The target is the probable protein adenylyltransferase y4lH from Sinorhizobium fredii.

Target sequence: MVRYNAVEDPLCYPGTHVLRNRANIPDQNELDEFEQLMFDSRAREALPDGDLDFAHYRALHRHFFQDVYEWAGQTRIIRTGKGENWFCYPEYIEREANRLFAELAARDHLARTESKEAFAKGASWFLAEINAIHPFREGNGRTQLVFLTMLTRYAGYELDESKLEPKRFLDAMIRSFSGDLAPLAAEIRRMI

Starting minibinder: MDFFDYFDEPDELIRKAFEERKKNVVFFEVEGYTFVVNFLPEPDKDGNVVFAVLLLDENLRILKPHHAKAKEQPSLEELKKLAKKVLDDYLS

In silico complex, binder last:
């Protein structure tokens, strides 16, 4: 790859990989702490209403991250990935997300599944799909979990977050990249 | 349980699981407009370098994408020339 002498990422502080933020924190550890503090504060408020579509999903991200990032609720402009697996190209995020959410709507937002097992299977499909798109520069995982909580409640269940095992959930999300959704479905099932 | 326990101190494991940003990205300006070029990390089956040139607005939202291939890695000058064509088409 030829190296380029070009401007630095405009979303980062010069000479760093730290994202510009409304608190002007140029230290990654301090930014992480601030980000979580603001997230927790916004979690105490009523969440945005909506139709459980991509616009609603973006509104959730904006709600939680608006105190931290000027781009809250806005899709990313850089290509990102995990190992040799790449997330959706930025220019296709809107199209692919709208397609995914249309399919979720066609499945009645999982509100008419036959059982908790069927709901968990459907929810694992949705999480794997939205994660493969990875719409935002940051905050994808937390937005996913918030939306899952809303889907679960919409289906008539309650998501028991006290049963969330972070390392198991993370491993299940990683396995979903390779197409193995069973661990993720099992983790969701344990929480409902 | 709140979200804090899930993302408490995002350690290297969490970052590695959801973030693998390989720097196949170039930012530059042409006539006051910001562009980002996103390269695929590997050539296509024919050996072409594949990339997207994205014209951005002042809020860094995508105004116009342009997909391209090249037989070899373009120079910055070549990318700016292509971006100029993308800009001219957008403004016409």
């Amino acid at each position: 790859m030829v190296r380029y002498n070009a401007v630095e990422d405009p979303l980062c502080y010069p000479g760093t990989h730290v994202l510009r933020n409304r608190a002007n924190i140029p230290d990654q550890n301090e930014l992480d702490e601030f980000e979580q503090l603001m997230f927790d504060s916004r979690a105490r408020e009523a969440l945005p209403d909506g139709d459980l579509d991509f616009a609603h999903y973006r509104a959730l991200h904006r709600h939680f991250f608006q105190d931290v990032y000027e781009w809250a609720g806005q899709t990313r402009i850089i290509r990102t990935g995990k190992g040799e697996n790449w997330f959706c190209y930025p220019e296709y995020i809107e199209r692919e997300a709208n397609r995914l959410f249309a399919e979720l709507a066609a499945r009645d937002h999982l509100a008419r599944t036959e059982s908790k097992e069927a709901f968990a299977k459907g929810a694992s499909w949705f999480l794997a799909e939205i994660n493969a798109i990875h719409p935002f520069r940051e905050g994808n995982g937390r937005t996913q979990l918030v939306f899952l909580t809303m889907l679960t409640r919409y289906a008539g269940y309650e998501l028991d977050e006290s049963k969330l095992e972070p390392k198991r959930f993370l491993d299940a999300m990683i396995r979903s990249f390779s197409g193995d959704l069973a661990p993720l479905a099992a983790e969701i099932r344990r929480m409902i | 349980m709140d979200f804090f326990d899930y993302f408490d101190e995002p350690d290297e494991l969490i970052r590695k699981a959801f973030e693998e940003r390989k720097k196949n990205v170039v930012f530059f300006e042409v006539e006051g407009y910001t562009f980002v070029v996103n390269f695929l990390p590997e050539p296509d089956k024919d050996g072409n370098v594949v990339f997207a040139v994205l014209l951005l607005d002042e809020n860094l939202r995508i105004l116009k994408p342009h997909h391209a291939k090249a037989k070899e890695q373009p120079s910055l000058e070549e990318l700016k020339k292509l971006a100029k064509k993308v800009l001219d088409d957008y403004l016409s």

All structures and binding outcomes here are computed predictions, not measurements.

The first trial, E20Q/P41W/I62Y, is predicted to reduce affinity sharply. In the starting binder, Glu20 forms a salt bridge with target Lys82, Pro41 rests against target Trp86, and Ile62 meets target Pro90 and Glu91. The variant cannot be placed reliably on the target. Losing the charge or crowding two loops with aromatic rings could be responsible. The starting design remains the template, the best design so far, on which each trial builds.

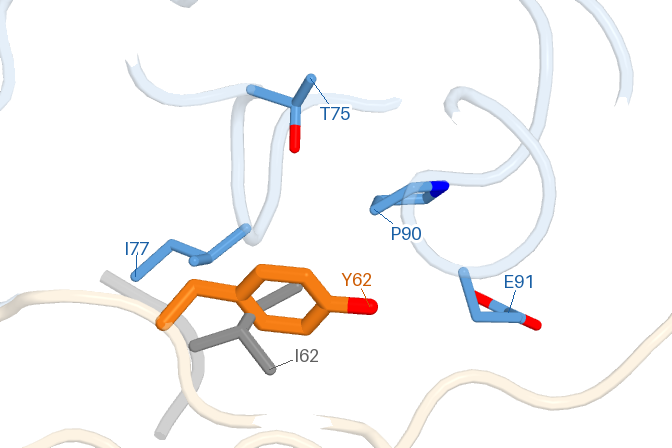
I62Y near target Ile77, Pro90 and Glu91, with the old binder overlaid on the new pose, the old side chain in gray, the new in orange and target residues in blue. Dashes in these pictures mark polar contacts in a single prediction; the text goes by what most predictions agree on, which may be fewer bonds.

The D2S/F3I variant, set against the template, is a slightly stronger binder in the prediction. At the start of the binder's first helix, Ile3 keeps the phenylalanine's contacts with target Leu145 and Glu161 and adds Leu164, so a branched aliphatic side chain may suit this leucine-rich patch. Binder position 2 goes from grazing target Glu161 to having no steady partner. Both changes enter the template.

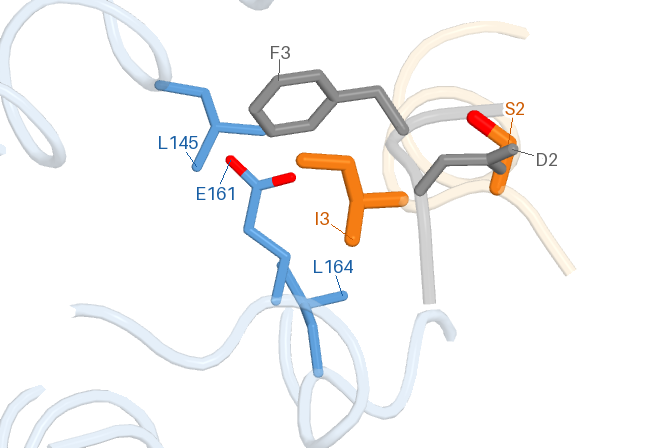
F3I and D2S with target Leu145, Glu161 and Leu164, the old binder overlaid on the new pose.

Carrying I14F/R21G/F27M, the binder is expected to be stronger than the template. Its residue 14 trades target Phe87 and His134 for Asp9 and Ile78, while Gly21 gives up the arginine's contacts with target Thr80, Gly81, Gly83 and Trp86. On the binder's first strand, Met27 keeps only target Pro10 from a broad patch and loses a backbone hydrogen bond to target Val7. The binder shifts, perhaps because removing the long arginine lets its helix settle differently. All three changes carry forward.

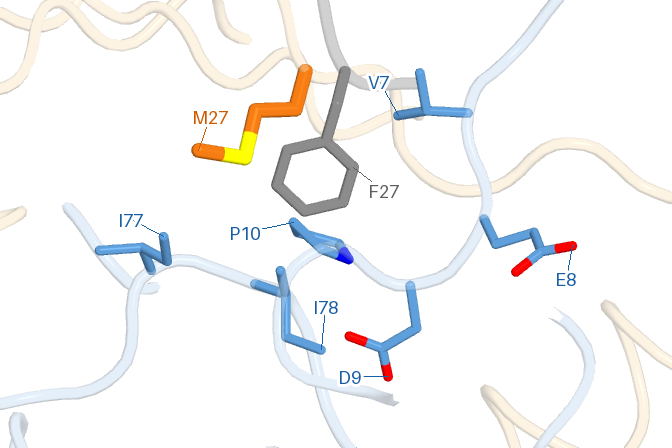
F27M beside target Val7 through Pro10, Ile77 and Ile78.

In terms of predicted binding, M27F leaves the binder on par with the template. The restored ring adds target Ile77 and Ile78 to the Pro10 contact, but the backbone bond to target Val7 does not return. Extra hydrophobic contact alone seems to offer little in this pose, and the template keeps Met27.

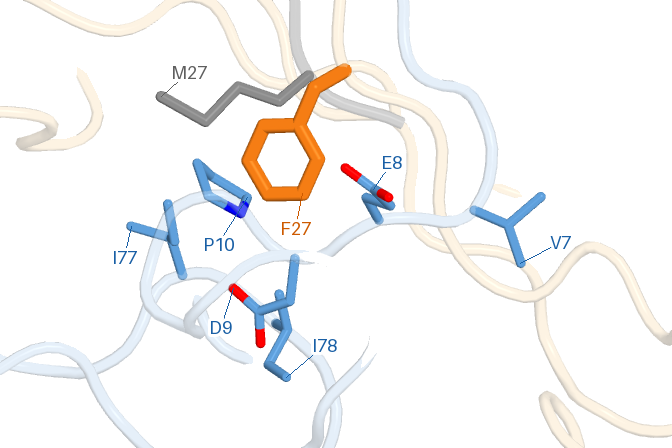
M27F with target Val7 through Pro10, Ile77 and Ile78.

What L40Y/R61L does to modelled binding is essentially nothing. Both positions lie in binder loops. Tyr40 still lies against target Arg79 and Tyr89 and adds hydrogen bonds to target Glu91 and Tyr92, while Leu61 touches target Gln74 as the arginine did. The new bonds may only repay the cost of displacing water. Neither change is kept.

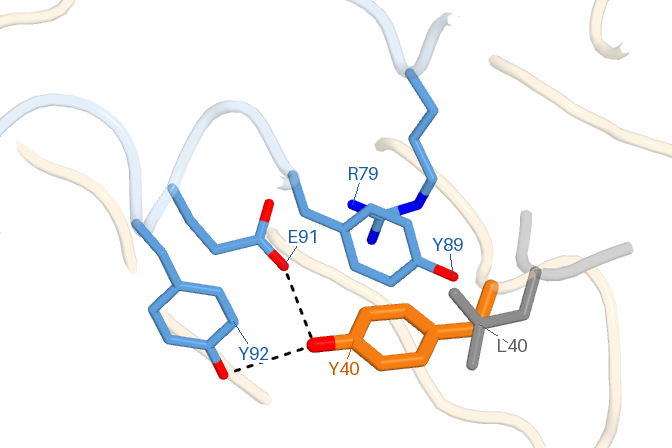
L40Y among target Arg79, Tyr89, Glu91 and Tyr92.

In the L13E/F14I/M27F variant, the computed hold on the target is weaker than in the template. Binder Leu13 had nestled along the target loop from Gly81 to Trp86, with a backbone bond to Gly81; Glu13 offers only a salt bridge to target Lys82. The pose moves, with binder Ile14 reaching target His134 and Phe27 covering its broad patch again. One ion pair may be a poor substitute for the leucine's packing, though that change is not isolated. The template stands.

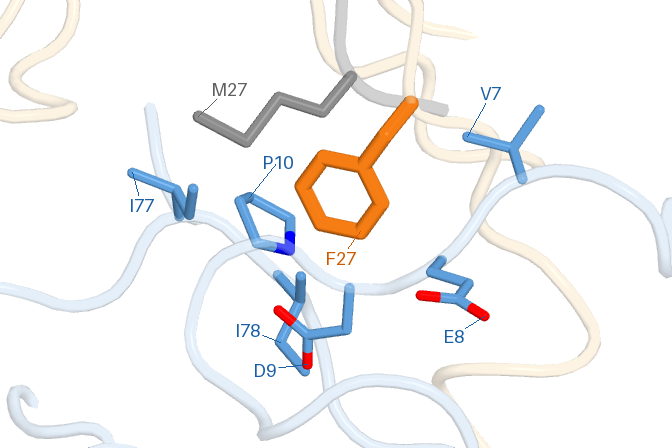
M27F alongside target Val7, Asp9, Pro10, Ile77 and Ile78.

For the modelled complex, F4W/D8H/L13D is an affinity-reducing set of changes. In the template's first helix, Phe4 touches target Arg142, Asp8 has a backbone hydrogen bond with target Lys82, and Leu13 lines the loop around that lysine. None of the replacements holds a steady contact, and the binder repositions. A short, charged aspartate is an unlikely stand-in for leucine, but any of the three could contribute, and all are dropped.

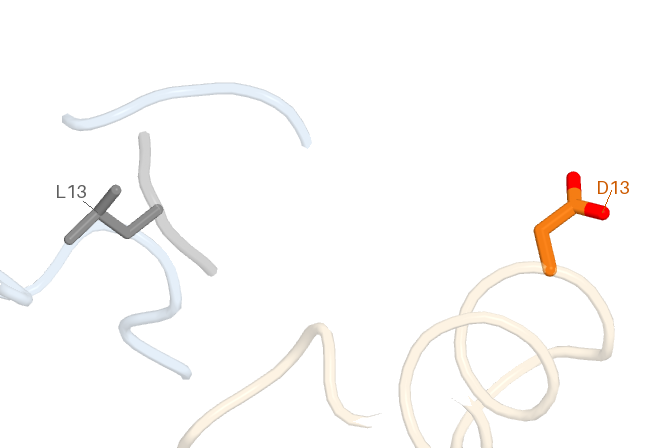
L13D, with the old binder overlaid on the new pose and no target residue near enough to draw.

Set against the template, the F14I/G21A/M27F variant is predicted to be a far stronger binder. The pose shifts, and binder Ala21 meets target Thr80, where glycine had no steady partner. Binder Phe27 regains its backbone bond to target Val7 and covers Val7, Asp9, Pro10, Ile77 and Ile78. Binder residue 14 leaves that patch and just brushes target His134.

This becomes the template. It differs from the second trial's design only by R21A, so the gain over that design belongs to alanine. Plausibly, its methyl group fits where arginine is bulky and supports the helix better than glycine.

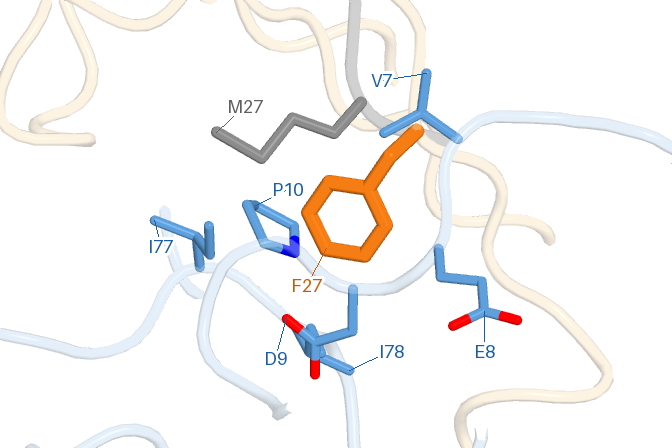
M27F next to target Val7 through Pro10, Ile77 and Ile78.

With L40W, the binder is expected to be weaker than the template. Its Leu40 only skims target Met1, Arg79 and Tyr89, whereas tryptophan presses against the latter two and hydrogen-bonds to Tyr89. These local gains do not explain the result. Elsewhere, binder Lys22 loses target His17 and Ile78, hinting that the large ring has a cost at a distance. Leu40 stays.

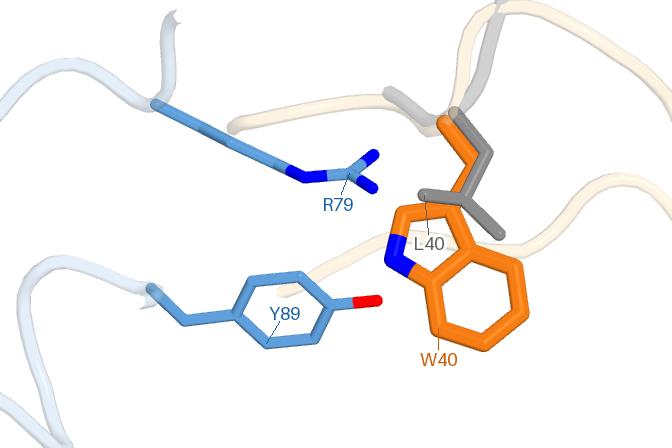
L40W with target Arg79 and Tyr89.

In terms of computed binding, D11E/F18R/K23D makes the binder far inferior to the template. Binder Phe18 had rested among target Arg76, Ile78, Thr80 and Arg137. Arginine keeps Thr80 and pairs with target Glu138, but sheds the other packing and brings positive charge near Arg137. Binder Glu11 gains hydrogen bonds to the target backbone while staying near the like-charged Glu138, and binder Asp23 pairs with target Arg3. The polar gains apparently cannot replace the lost packing, and the changes are discarded.

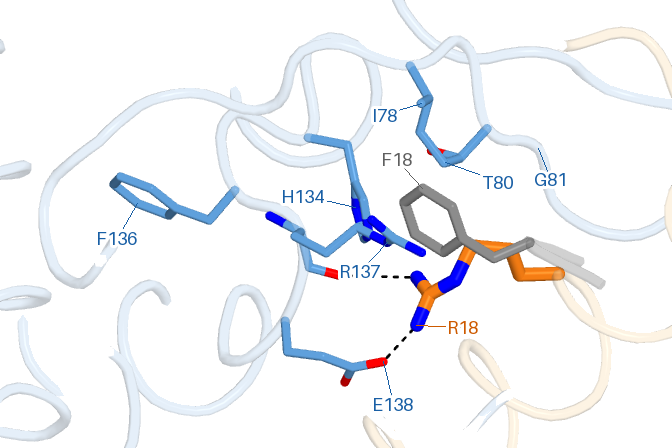
F18R amid target Ile78, Thr80, Arg137 and Glu138.

What F18W/N24I does to predicted binding is reduce it greatly. The binder moves, and its Trp18 touches target His17 instead of the phenylalanine's site. Binder position 24 goes from grazing target Met1 to leaning on Trp86. Tryptophan may be too large for the site despite being aromatic, although N24I could share the blame. The template is unchanged.

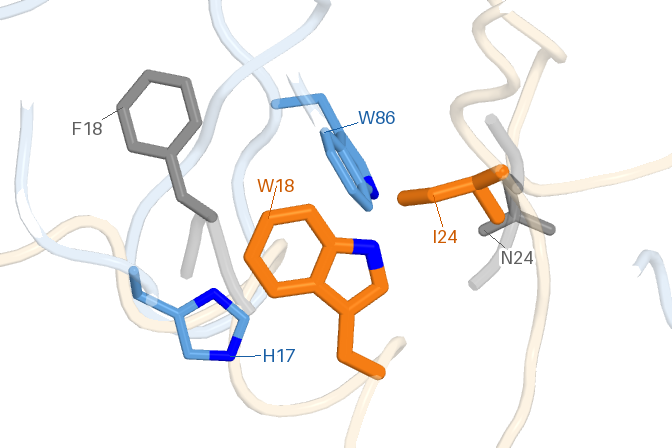
F18W and N24I with target His17 and Trp86, the old binder overlaid on the new pose.

In the Y6D/F18S/K22Y variant, the modelled association is far weaker than in the template. Binder Tyr6 had covered target Leu164, Pro166 and Phe169; now neither Asp6 nor Ser18 finds a steady partner, and the pose changes. Binder Tyr22 hydrogen-bonds to target Arg137 but forfeits the lysine's salt bridge with target Asp9. Replacing two rings with small polar groups probably strips the helix of its anchors. None of this carries forward.

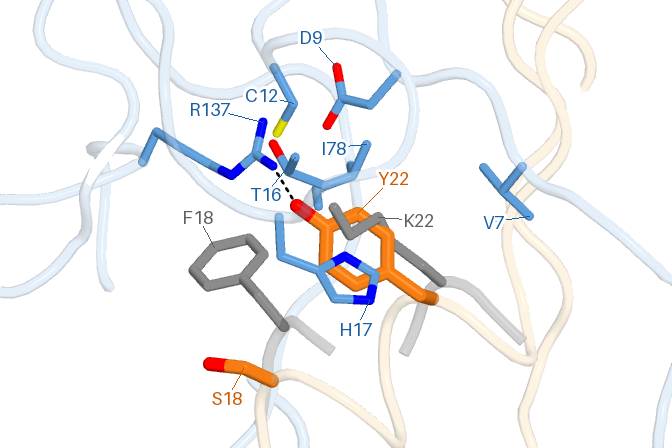
K22Y and F18S near target Asp9, His17, Ile78 and Arg137.

P10E is predicted to be an affinity-enhancing change. Binder Pro10 only brushes target Leu170, and glutamate is similarly peripheral near target Asn131 and Gly141, so direct contacts explain little. Proline lacks the backbone NH that a helix uses for hydrogen bonding, and replacing it may let the first helix sit better. Consistent with that, binder Phe4, Asp5 and Tyr6 gain contacts with target Gln36, Pro166 and Leu170, respectively. Glu10 joins the template.

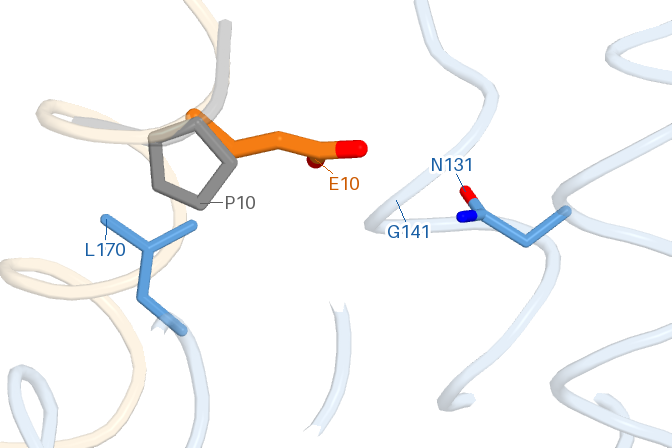
P10E with target Asn131, Gly141 and Leu170.

The S2V/F27M variant, compared with the template, is a weaker binder in the model. Binder Val2 firms up a faint contact with target Pro166, but Met27 loses target Ile77 and the backbone bond to Val7. Since methionine and phenylalanine tied earlier, the ring may matter mainly in a pose that allows this bond, though S2V could also contribute. The template keeps Ser2 and Phe27.

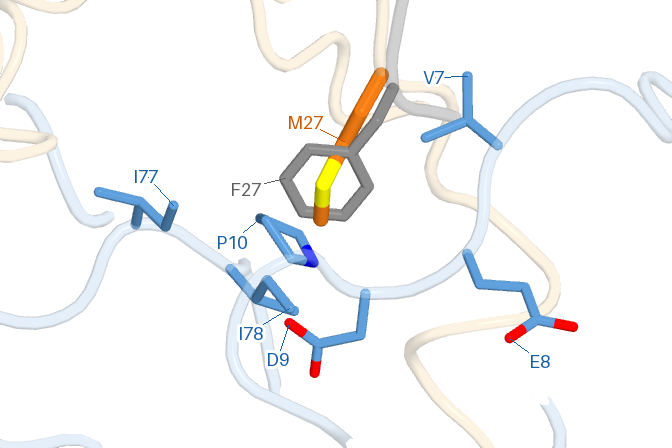
F27M near target Val7 through Pro10, Ile77 and Ile78.

Carrying A17L/V26M, the binder is expected to be no different in strength from the template. Its helix residue 17 keeps a backbone hydrogen bond with target Thr80 and, as leucine, also reaches target Phe87. On the binder's first strand, Met26 has only a glancing contact with target Tyr4, where valine sat closely. A gain and a loss may cancel, and neither change is adopted.

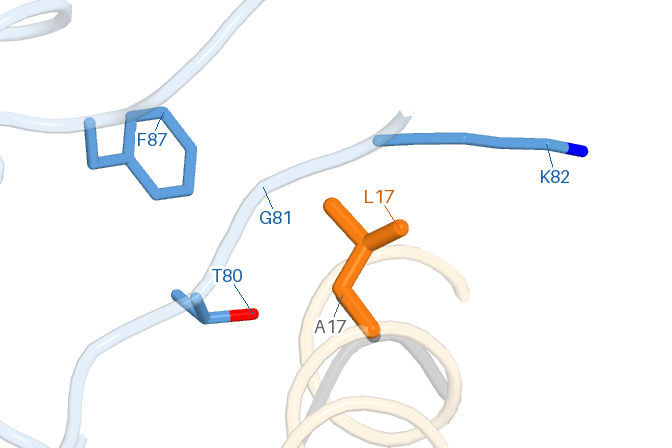
A17L beside target Thr80, Gly81, Lys82 and Phe87.

For predicted binding, S2M/D11M/V25Y puts the binder level with the template. Binder Met2 settles against target Glu165 and Pro166, and Tyr25 keeps the valine's contact with target Ile78 while hydrogen-bonding to target Asp9. However, binder Lys22 loses its salt bridge to that aspartate. Binder Met11 removes both a repulsion from target Glu138 and a salt bridge with target Arg142. The trades appear to balance, and the template stays.

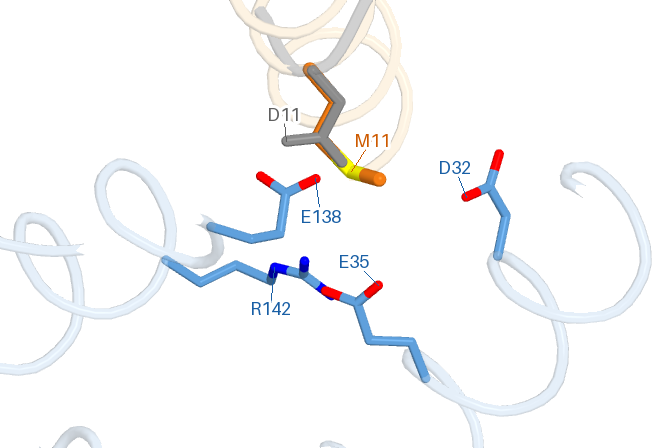
D11M among target Asp32, Glu35, Glu138 and Arg142.

The best design overall carries D2S/F3I/P10E/R21A and is predicted to bind far better than the start, with a confidently modelled interface.

Final sequence: MSIFDYFDEEDELIRKAFEEAKKNVVFFEVEGYTFVVNFLPEPDKDGNVVFAVLLLDENLRILKPHHAKAKEQPSLEELKKLAKKVLDDYLS

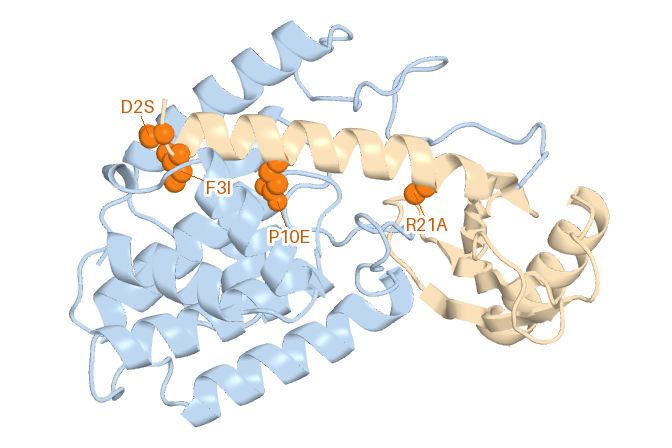
The final complex, with the target in pale blue, the binder in pale orange and side chains that differ from the start as orange spheres.

The predictions favor a binder whose first helix presents well-sized hydrophobic groups: Ile3 and Tyr6 at the patch around target Leu164, Leu13 by target Lys82, and Phe18 among target Arg76, Ile78, Thr80 and Arg137. The clearest individual preferences are alanine over arginine at binder position 21, facing target Thr80, and glutamate over proline at position 10. Beyond the helix, they favor binder Phe27 against target Pro10, Ile77 and Ile78 when its backbone can pair with target Val7. Binder Asn38, His67 and Gln73 also supply hydrogen bonds, though no trial tests them.

The predictions disfavor tryptophan at binder position 40 and, on the evidence of combined changes, acidic residues at 13, replacements for Phe18, and bulky aromatics at 41 and 62 alongside loss of Glu20. Added hydrogen bonds and salt bridges often bring no predicted gain, so preserving the fit of the helix and strand appears to matter more than collecting extra contacts.